# Redesigning a nanobody against the molybdopterin synthase sulfur carrier subunit

Target, the molybdopterin synthase sulfur carrier subunit: MFNVTVEYFASLREQSGVDQEQVQVRARNYLELYRELQSKHGFDLDAAHVQVAVNDEFTLMSHPVQEGVRVVFIPPIAGG

Starting nanobody, numbered sequentially along the chain: EVQLVESGGGLVQAGGSLRLSCVASGIDSGLEMMAWYRQPPGNERDWVATIVKKLTQYADSVKGRFTVSRDNAKNTLYLQMNSLEPEDTATYYCWDAIRKIWGQGTLVTVSS

Predicted starting complex, target first:
């Protein structure tokens, strides 16, 4: 079990209803973490279109989850 | 009404520097997801840089030369452009990805 803080922006903030949350998770990497939170909140975005940043650094979705980190899931930013 | 206004463009010799500003007005909250784009004459608008909170990303063509930053107290986004090249000539636009609005643009011309 890992304790992490997850921050949300744009559509993820809208769909979760919160700016951030503290969660305890068994997810082994950030891809599994995203999918767990996607199931919890009903996020529409597929994990393939989402980037992750951990403690203010862009990180691979395959990277192992660490205790006490701040996690930001970043939706696509492209202008229309 | 929210508006973005860019400034700081102009004519500069290759190798020179410019600092662009993008001032947001009519907002109560900060600039959380912002980007710079540029449109070279006769071409499509290309992504340049993105800032989300403290995180930044850059197009390969500008890495190491351009720096995006933000001052939320002033509702201002900056683009510091160093080691400018003629191919950096473009109209530069700021983009608010949350509010889905563009600025009007500021022209940068880099002469050889």
């Amino acid at each position: 079990m890992f304790n992490v803080t997850v921050e949300y922006f744009a559509s993820l903030r809208e769909q979760s209803g919160v700016d951030q949350e503290q969660v305890q998770v068994r997810a082994r990497n950030y891809l599994e973490l995203y999918r767990e939170l996607q199931s919890k909140h009903g996020f529409d975005l597929d994990a393939a279109h989402v980037q992750v940043a951990v403690n203010d650094e862009f990180t691979l979705m395959s990277h192992p989850v660490q205790e006490g980190v701040r996690v930001v899931f970043i939706p696509p930013i492209a202008g229309g | 009404e929210v508006q973005l206004v860019e400034s700081g463009g102009g004519l500069v010799q290759a190798g020179g520097s410019l600092r662009l500003s993008c001032v947001a007005s009519g907002i109560d909250s900060g600039l959380e997801m912002m980007a710079w784009y540029r449109q070279p004459p006769g071409n499509e608008r290309d992504w340049v840089a993105t800032i989300v909170k403290k995180l930044t990303q850059y197009a390969d063509s500008v890495k190491g030369r351009f720096t995006v930053s933000r001052d939320n107290a002033k509702n201002t986004l900056y683009l510091q452009m160093n080691s400018l090249e003629p191919e950096d000539t473009a109209t530069y636009y700021c983009w608010d990805a949350i509010r889905k609005i563009w600025g009007q643009g500021t022209l940068v011309t880099v002469s050889s």

Every structure and every binding effect described here was computed; nothing was measured in a laboratory.

## CDR2 beside Glu7 and Phe58

Design 1 combined V52Y/T56F, two aromatic replacements in the binder's CDR2. It was disfavored by the calculation, and the starting sequence remained the current lead. Val52 had rested against the target's Phe9, while Thr56 made only slight contact with the target's Phe58. The variant's interface was not modelled reliably enough to read new contacts for either residue. Both replacements are much bulkier than what they replaced, so crowding is a possible reason, though neither mutation was tested alone.

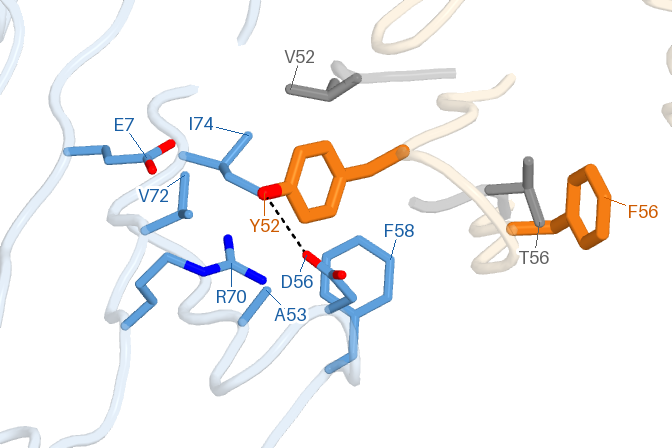
V52Y and T56F in CDR2, with the old side chains in gray, the new ones in orange and target residues including Glu7, Phe58 and Ile74 in blue. Each close-up shows one of several predicted models, with close polar atoms joined by dashes; a bond that most other predictions lack is treated as absent in the text.

Design 2 carried K53P/Q57D, also in CDR2. The pair was predicted to be deleterious, so neither mutation was kept. In the lead, the binder's Lys53 formed a salt bridge with the target's Glu7 and lay against Phe9, while Gln57 covered part of Phe58. No dependable placement was obtained for Pro53 or Asp57. Proline has no charge with which to answer Glu7, which probably hurt, but the share owed to Q57D is unknown.

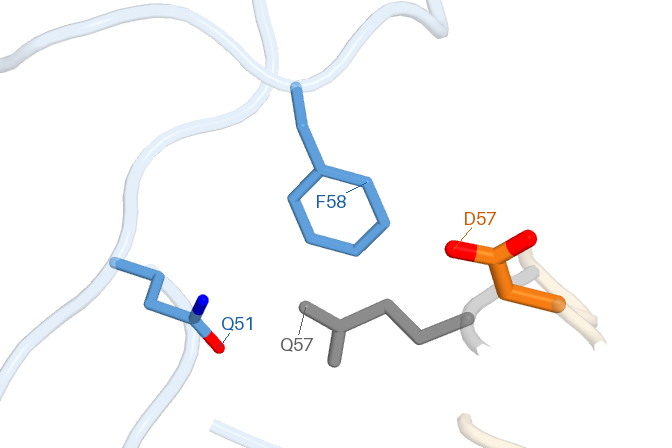
Q57D in CDR2, shown with the target's Gln51 and Phe58.

Design 3 joined M33S in CDR1 to K53R in CDR2. It underperformed the current lead in silico, and the starting sequence stayed in place. The binder's Met33 had sat among the target's Phe9, Pro75 and Ile77, a largely nonpolar group. Ser33 is smaller and polar, so it would be expected to fill that space less well. Arg53 preserves the positive charge of Lys53, but the uncertain model does not show whether it still reached Glu7.

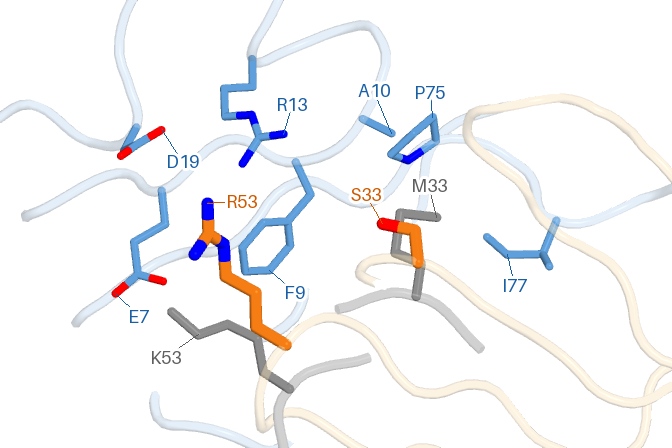
M33S and K53R, shown with target residues including Glu7, Phe9, Pro75 and Ile77.

Design 4 paired K53R with L55S, both in CDR2. It was predicted to be beneficial, and both mutations were carried forward. The binder's Arg53 kept the salt bridge to the target's Glu7 and added a hydrogen bond to the backbone of Tyr8, although it also came near the like-charged Arg13. Leu55 had covered Ala53, Asp56, Glu57 and Phe58; Ser55 touched only Asp56 and Phe58 but hydrogen-bonded to the backbone of Asp56. Elsewhere, the binder's Val52 gained contact with Phe58 and its Glu32 lost contact with Phe9. The additional polar contacts may explain the gain, but the two mutations cannot be separated here.

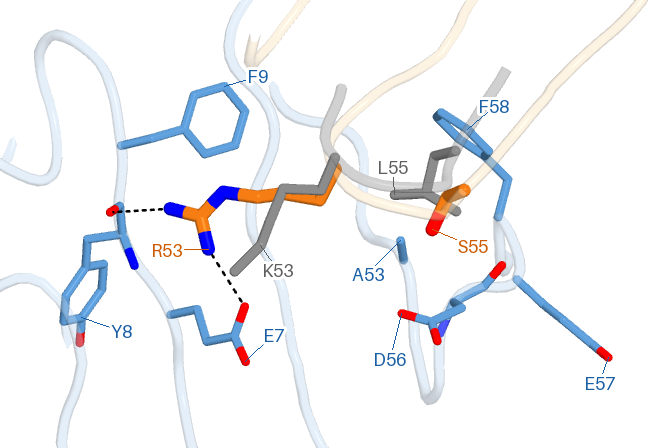
K53R and L55S in CDR2, shown with target residues including Glu7, Tyr8, Asp56 and Phe58.

## Around Ile77, from CDR1 to CDR3

Design 5 made the single mutation T50Y in CDR2. It was predicted to weaken binding, and Thr50 was retained. Both the binder's Thr50 and its replacement, Tyr50, rested against the target's Ile77, with no other contact gained by the larger side chain. The contacts alone do not explain the loss. One possibility is that the added bulk and polar hydroxyl carried a cost without finding a new partner.

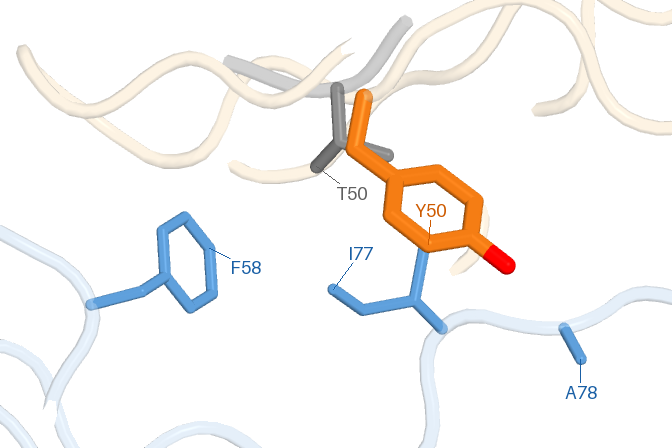
T50Y in CDR2, shown with the target's Phe58, Ile77 and Ala78.

Design 6 brought together M33F in CDR1, S55H in CDR2 and W95M in CDR3. The combination was strongly disfavored by the calculation, leaving the lead unchanged. There, the binder's Met33 touched the target's Phe9 and Ile77, Ser55 hydrogen-bonded to the backbone of Asp56, and Trp95 hydrogen-bonded to the backbone of Ile77 while covering Ala78 and Gly79. The new contacts could not be trusted. Methionine cannot make the side-chain hydrogen bond that tryptophan did, a plausible part of the loss, but the three effects remain tangled.

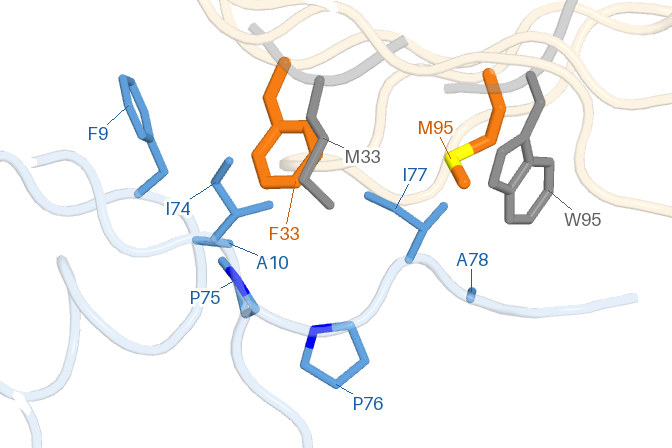
M33F and W95M, shown with target residues including Phe9, Pro75, Ile77 and Ala78.

Design 7 changed E32P in CDR1 and S55K/Q57L in CDR2. Together they were predicted to be highly damaging, and none was adopted. The binder's Glu32 had made only marginal contact with the target's Phe9 and Arg13. Ser55 held the backbone of Asp56 and touched Phe58, which Gln57 also covered. The modelled interface was too uncertain to follow these contacts into the variant. No single mutation can be blamed, and the contacts offer no firm reason for so large a drop.

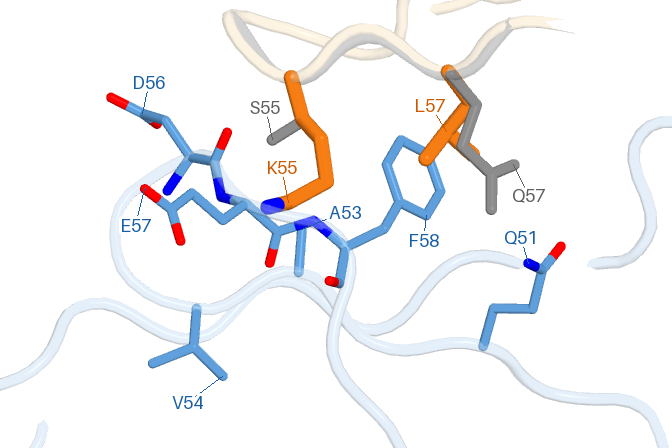
S55K and Q57L, laid onto the earlier design's pose, with target residues including Gln51, Asp56 and Phe58.

Design 8 combined E32G in CDR1, T50Y in CDR2 and I98D in CDR3. It greatly outperformed the current lead in silico, and all three mutations were carried forward. The binder's Tyr50 now hydrogen-bonded to the target's Gln51 and lay against Phe58, Ile74 and Ile77. Asp98 gave up Ile98's contact with Phe9 for a salt bridge to Arg13 and a hydrogen bond to the backbone of Ala10. Gly32 touched Phe9 only lightly.

The binder's Ala35 and Trp47 also met Ile77, and Arg53 met Asp56, while Trp95 lost its hydrogen bond to the backbone of Ile77. Pairing a negative side chain with Arg13 probably helped. T50Y had lost on its own, so its value here may depend on its companions.

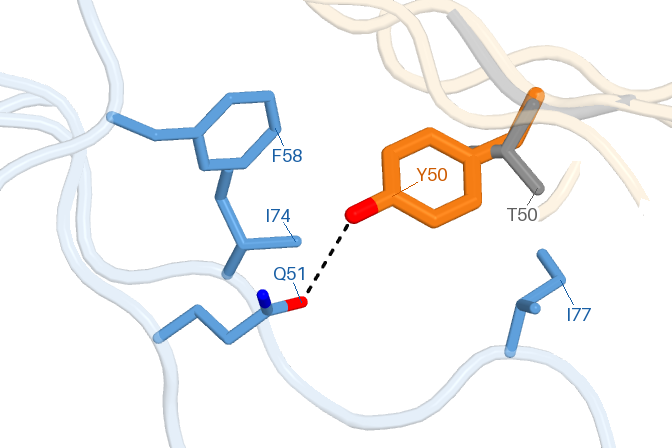
T50Y, with the old binder laid onto the new pose, beside the target's Gln51, Phe58, Ile74 and Ile77.

## Arg13, Ala10 and the neighbouring strand

Design 9 made the single mutation D98Q in CDR3. It was predicted to be deleterious, so Asp98 stayed. The binder's Asp98 had bridged to the target's Arg13 and hydrogen-bonded to the backbone of Ala10; Gln98 merely lay against Arg13. The binder's Arg53 also lost contact with the target's Arg70. Glutamine is polar but uncharged, so the likely cost is the missing charge pair. As a lone mutation, this comparison supports aspartate over glutamine here.

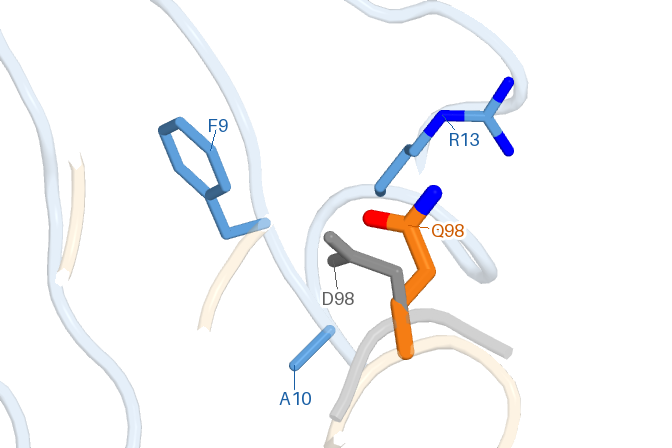
D98Q in CDR3, shown with the target's Phe9, Ala10 and Arg13.

Design 10 paired Y50D with V52I in CDR2. It fell far behind the current lead in silico, and both original residues were kept. The binder's Asp50 lost Tyr50's hydrogen bond to the target's Gln51 and its contacts with Phe58 and Ile74, leaving a faint touch on Ile77. Ile52 kept contact with Phe9 and Ile74 and added Val72. A small charged residue is probably a poor substitute for tyrosine in this mostly nonpolar setting, though V52I may have contributed to the loss.

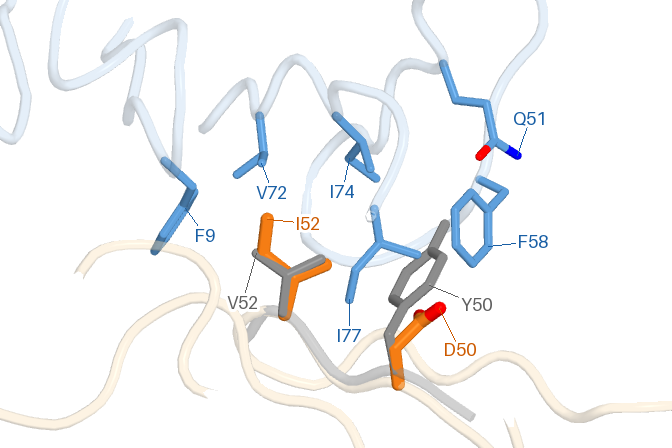
Y50D and V52I in CDR2, shown with target residues including Gln51, Phe58, Val72 and Ile77.

## The Ala53 to Phe58 stretch and Glu7

Design 11 made the single mutation S55L in CDR2, restoring the starting residue. It was favored by the calculation and became the current lead. The binder's Ser55 had hydrogen-bonded to the backbone of the target's Asp56 and touched Phe58. Leu55 gave up that bond but covered Ala53, Asp56, Glu57 and Phe58. A compact nonpolar side chain probably suits Ala53 and Phe58. Since L55S had entered alongside K53R, its earlier success did not show that serine was the better choice by itself.

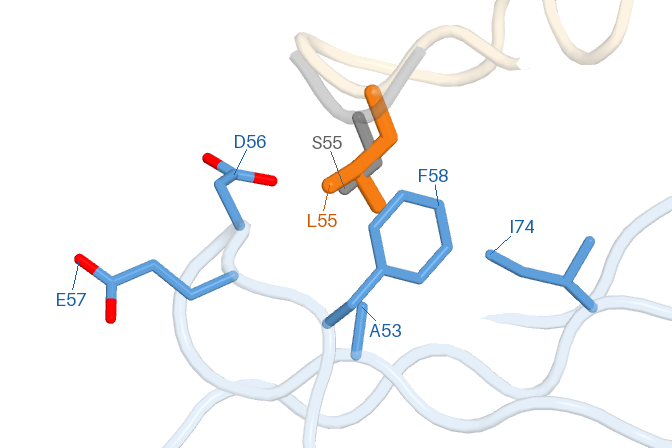
S55L in CDR2, shown with target residues including Ala53, Asp56, Glu57 and Phe58.

Design 12 combined L55Y in CDR2 with A97W in CDR3. The pair was predicted to be severely deleterious, and the lead stood. The binder's Leu55 had covered Ala53, Asp56, Glu57 and Phe58 of the target, while Ala97 only grazed Ala10. Neither new residue could be placed with confidence. Both are much larger than their predecessors, so steric crowding is a reasonable suspicion, but this design does not say which mutation mattered more.

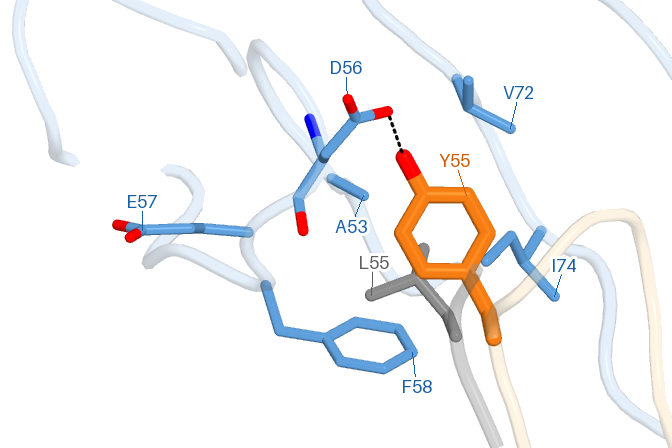
L55Y in CDR2, shown with target residues including Ala53, Asp56, Phe58 and Ile74.

Design 13 tested L55Y alone. It was predicted to weaken binding greatly, and Leu55 remained. The binder's Tyr55 kept all of leucine's target contacts, added Val72 and Ile74, and hydrogen-bonded to the backbone of Asp56. Lys54 also gained a salt bridge with Asp56. Against that, Arg53 lost contact with Asp56 and Gln57 lost contact with Phe58. The longer contact list does not account for the result; tyrosine's extra bulk may have disturbed its neighbours.

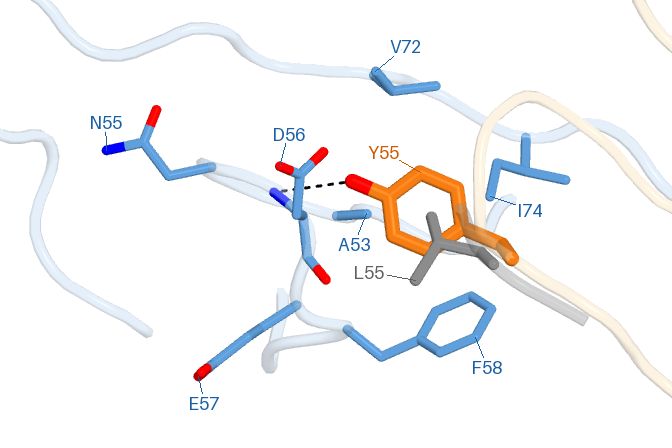
L55Y as a single mutation in CDR2, shown with target residues including Ala53, Asp56, Phe58 and Val72.

Design 14 joined G32A in CDR1, R53K in CDR2 and K100E in CDR3. It was strongly disfavored by the calculation, and none of the three was kept. The binder's Ala32 touched the target's Phe9 as lightly as Gly32 had. Lys53 preserved the salt bridges to Glu7 and Asp56 and still sat near the like-charged Arg70. At position 100, however, a salt bridge with Glu14 gave way to two negative charges side by side. That reversal probably contributed, but the design does not isolate it.

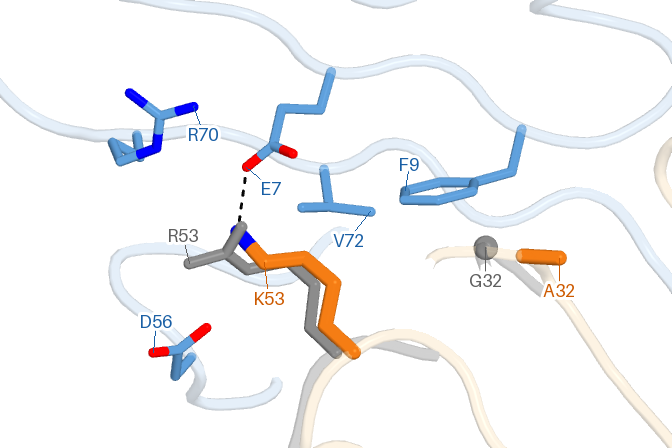
G32A and R53K, shown with target residues including Glu7, Phe9, Asp56 and Arg70.

Design 15 paired R53K in CDR2 with A97T in CDR3. It was predicted to be very damaging, so the lead kept Arg53 and Ala97. Again the binder's Lys53 held its salt bridges to the target's Glu7 and Asp56. Thr97 gained contact with Ile77, and Tyr50 with Phe58, but Met33 lost Phe9 and Asp98 lost its salt bridge to Arg13. Losing that charge pair may explain part of the drop; which mutation caused it is unclear.

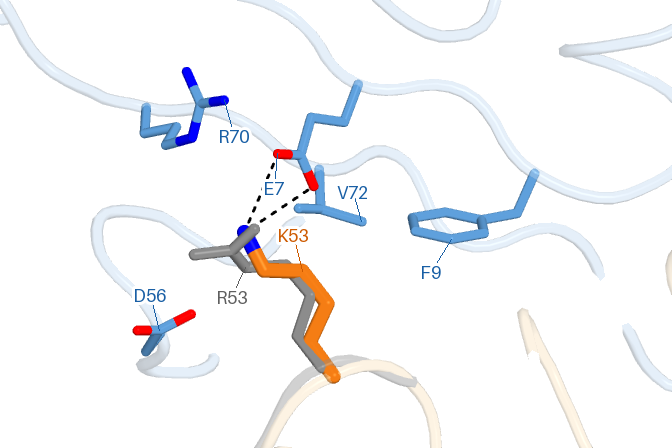
R53K in CDR2, shown with target residues including Glu7, Phe9, Asp56 and Arg70.

## CDR1 against Phe9, Pro75 and Ile77

Design 16 made the single mutation M33Y in CDR1. It was predicted to be advantageous, and Tyr33 joined the current lead. The binder's Met33 had touched the target's Phe9 and Ile77. Tyr33 reached both, along with Ala10, Ile74 and Pro75, and hydrogen-bonded to the backbone of Pro75 and Ile77. Trp95 gained contact with Ile77 as well. Tyrosine probably suits this site because it offers both an aromatic surface for the nonpolar residues and a polar group for the exposed backbone.

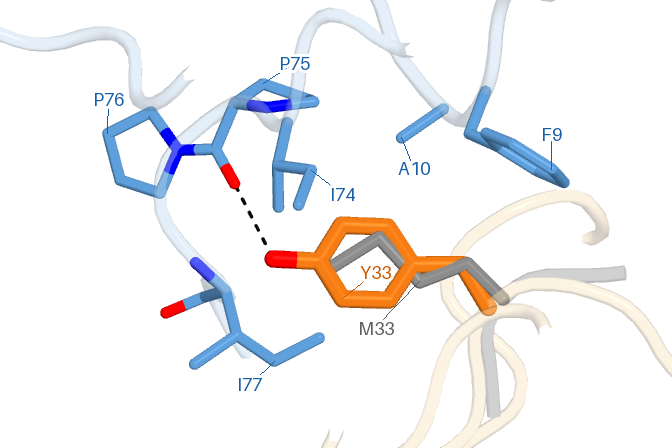
M33Y in CDR1, shown with target residues including Phe9, Ala10, Pro75 and Ile77.

Design 17 made the single mutation G32L in CDR1. It underperformed in silico, and Gly32 was retained. The binder's Leu32 made fuller contact with the target's Phe9 than glycine had, and Arg53 gained contact with the same residue. These additions do not explain the poorer prediction. The larger side chain may have carried a cost that the contacts do not reveal.

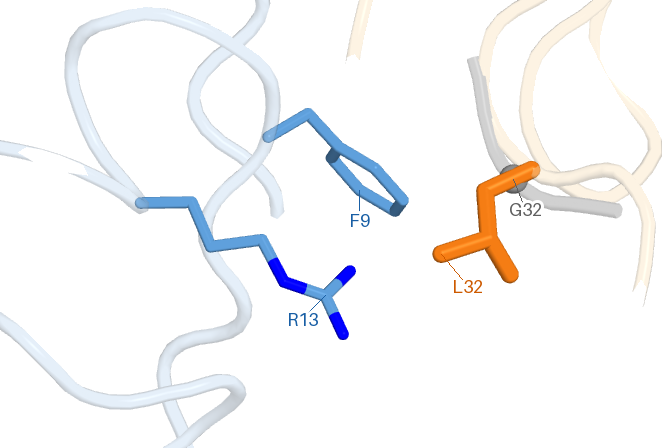
G32L in CDR1, shown with the target's Phe9 and Arg13.

Design 18 combined A35V, at the end of CDR1, with K100D in CDR3. The pair was predicted to be deleterious, and the lead was unchanged. The binder's Val35 still met the target's Ile77, as Ala35 had. Asp100 lost the salt bridge to Glu14 and settled on no steady partner, while Tyr33 lost its hydrogen bond to the backbone of Ile77. Aspartate has the wrong charge to pair with Glu14, a likely part of the cost, though A35V could also have contributed.

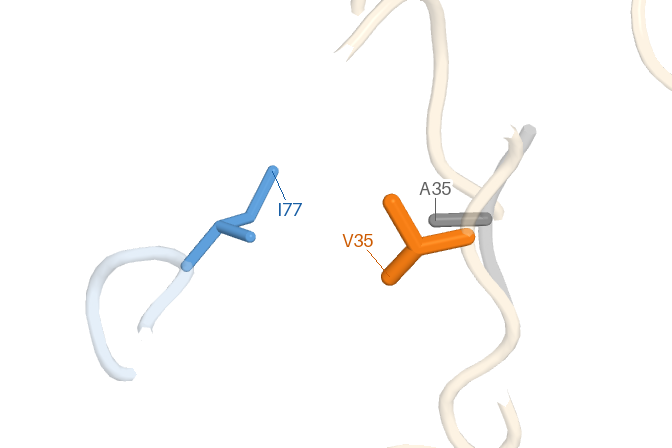
A35V, shown with the target's Ile77.

Design 19 brought together Y33R in CDR1 and Y50F/L55I in CDR2. It was strongly disfavored by the calculation, and all three lead residues stayed. Of Tyr33's many target contacts, the binder's Arg33 kept only Phe9. Phe50 still met Ile74 and Ile77 but lost the hydrogen bond to Gln51. Ile55 lost Glu57 and gained Val72. Asp98 also lost its hydrogen bond to the backbone of Ala10. Replacing an aromatic residue with a charged one in the nonpolar site around position 33 probably hurt, but the individual shares are unknown.

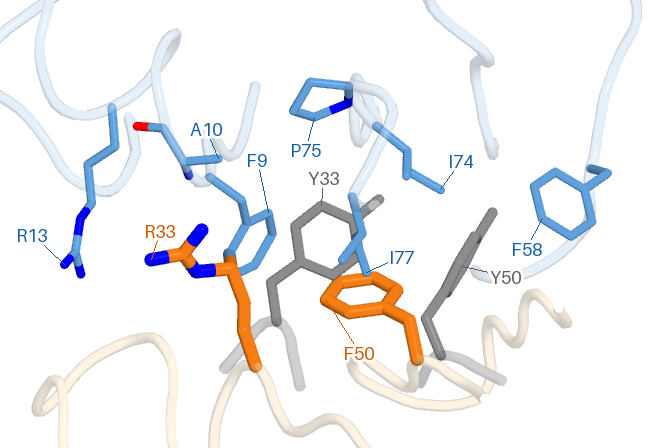
Y33R and Y50F, shown with target residues including Phe9, Phe58, Ile74 and Ile77.

## The resulting interface

The best design overall was the one reached with M33Y. Relative to the starting nanobody it carries E32G/M33Y/T50Y/K53R/I98D, with Leu55 back in its original state, and it is predicted to bind far better than the start.

Final nanobody: EVQLVESGGGLVQAGGSLRLSCVASGIDSGLGYMAWYRQPPGNERDWVAYIVRKLTQYADSVKGRFTVSRDNAKNTLYLQMNSLEPEDTATYYCWDADRKIWGQGTLVTVSS

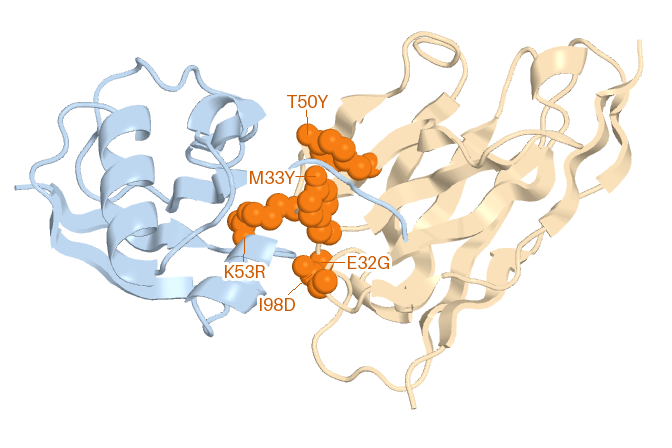
The whole final complex, with the target in pale blue, the binder in pale orange and the side chains that differ from the start as orange spheres.

## What this target wants from a binder

The predictions favor an aromatic, partly polar residue at binder position 33, facing the target's Phe9, Pro75 and Ile77. Tyrosine beat methionine there as a single mutation; serine, phenylalanine and arginine appeared only in losing combinations. Tyrosine is also favored at position 50, where it can meet Gln51, Ile74 and Ile77, but that preference depends on context: it lost alone and succeeded alongside E32G/I98D.

Charge should complement the target. Aspartate at position 98 faces Arg13, and its advantage over glutamine was isolated. Lysine at position 100 faces Glu14, and both designs that made it acidic lost, always with other changes present. A positive residue at position 53 suits Glu7 and Asp56. Arginine is in the best design, but its edge over lysine was never isolated, and both make those salt bridges.

At position 55, leucine is favored beside Ala53 and Phe58. It beat serine and tyrosine in single mutations, and tyrosine's loss warns that more contacts need not mean stronger predicted binding. Glycine is preferred to leucine at position 32. Keeping Val52, Gln57, Trp95 and Ala97 is the cautious choice, since every design that changed them lost, though none tested them alone. Overall, the predictions advise against adding bulk without a clear partner, placing charge in the nonpolar site around position 33, or setting acidic residues against Glu14.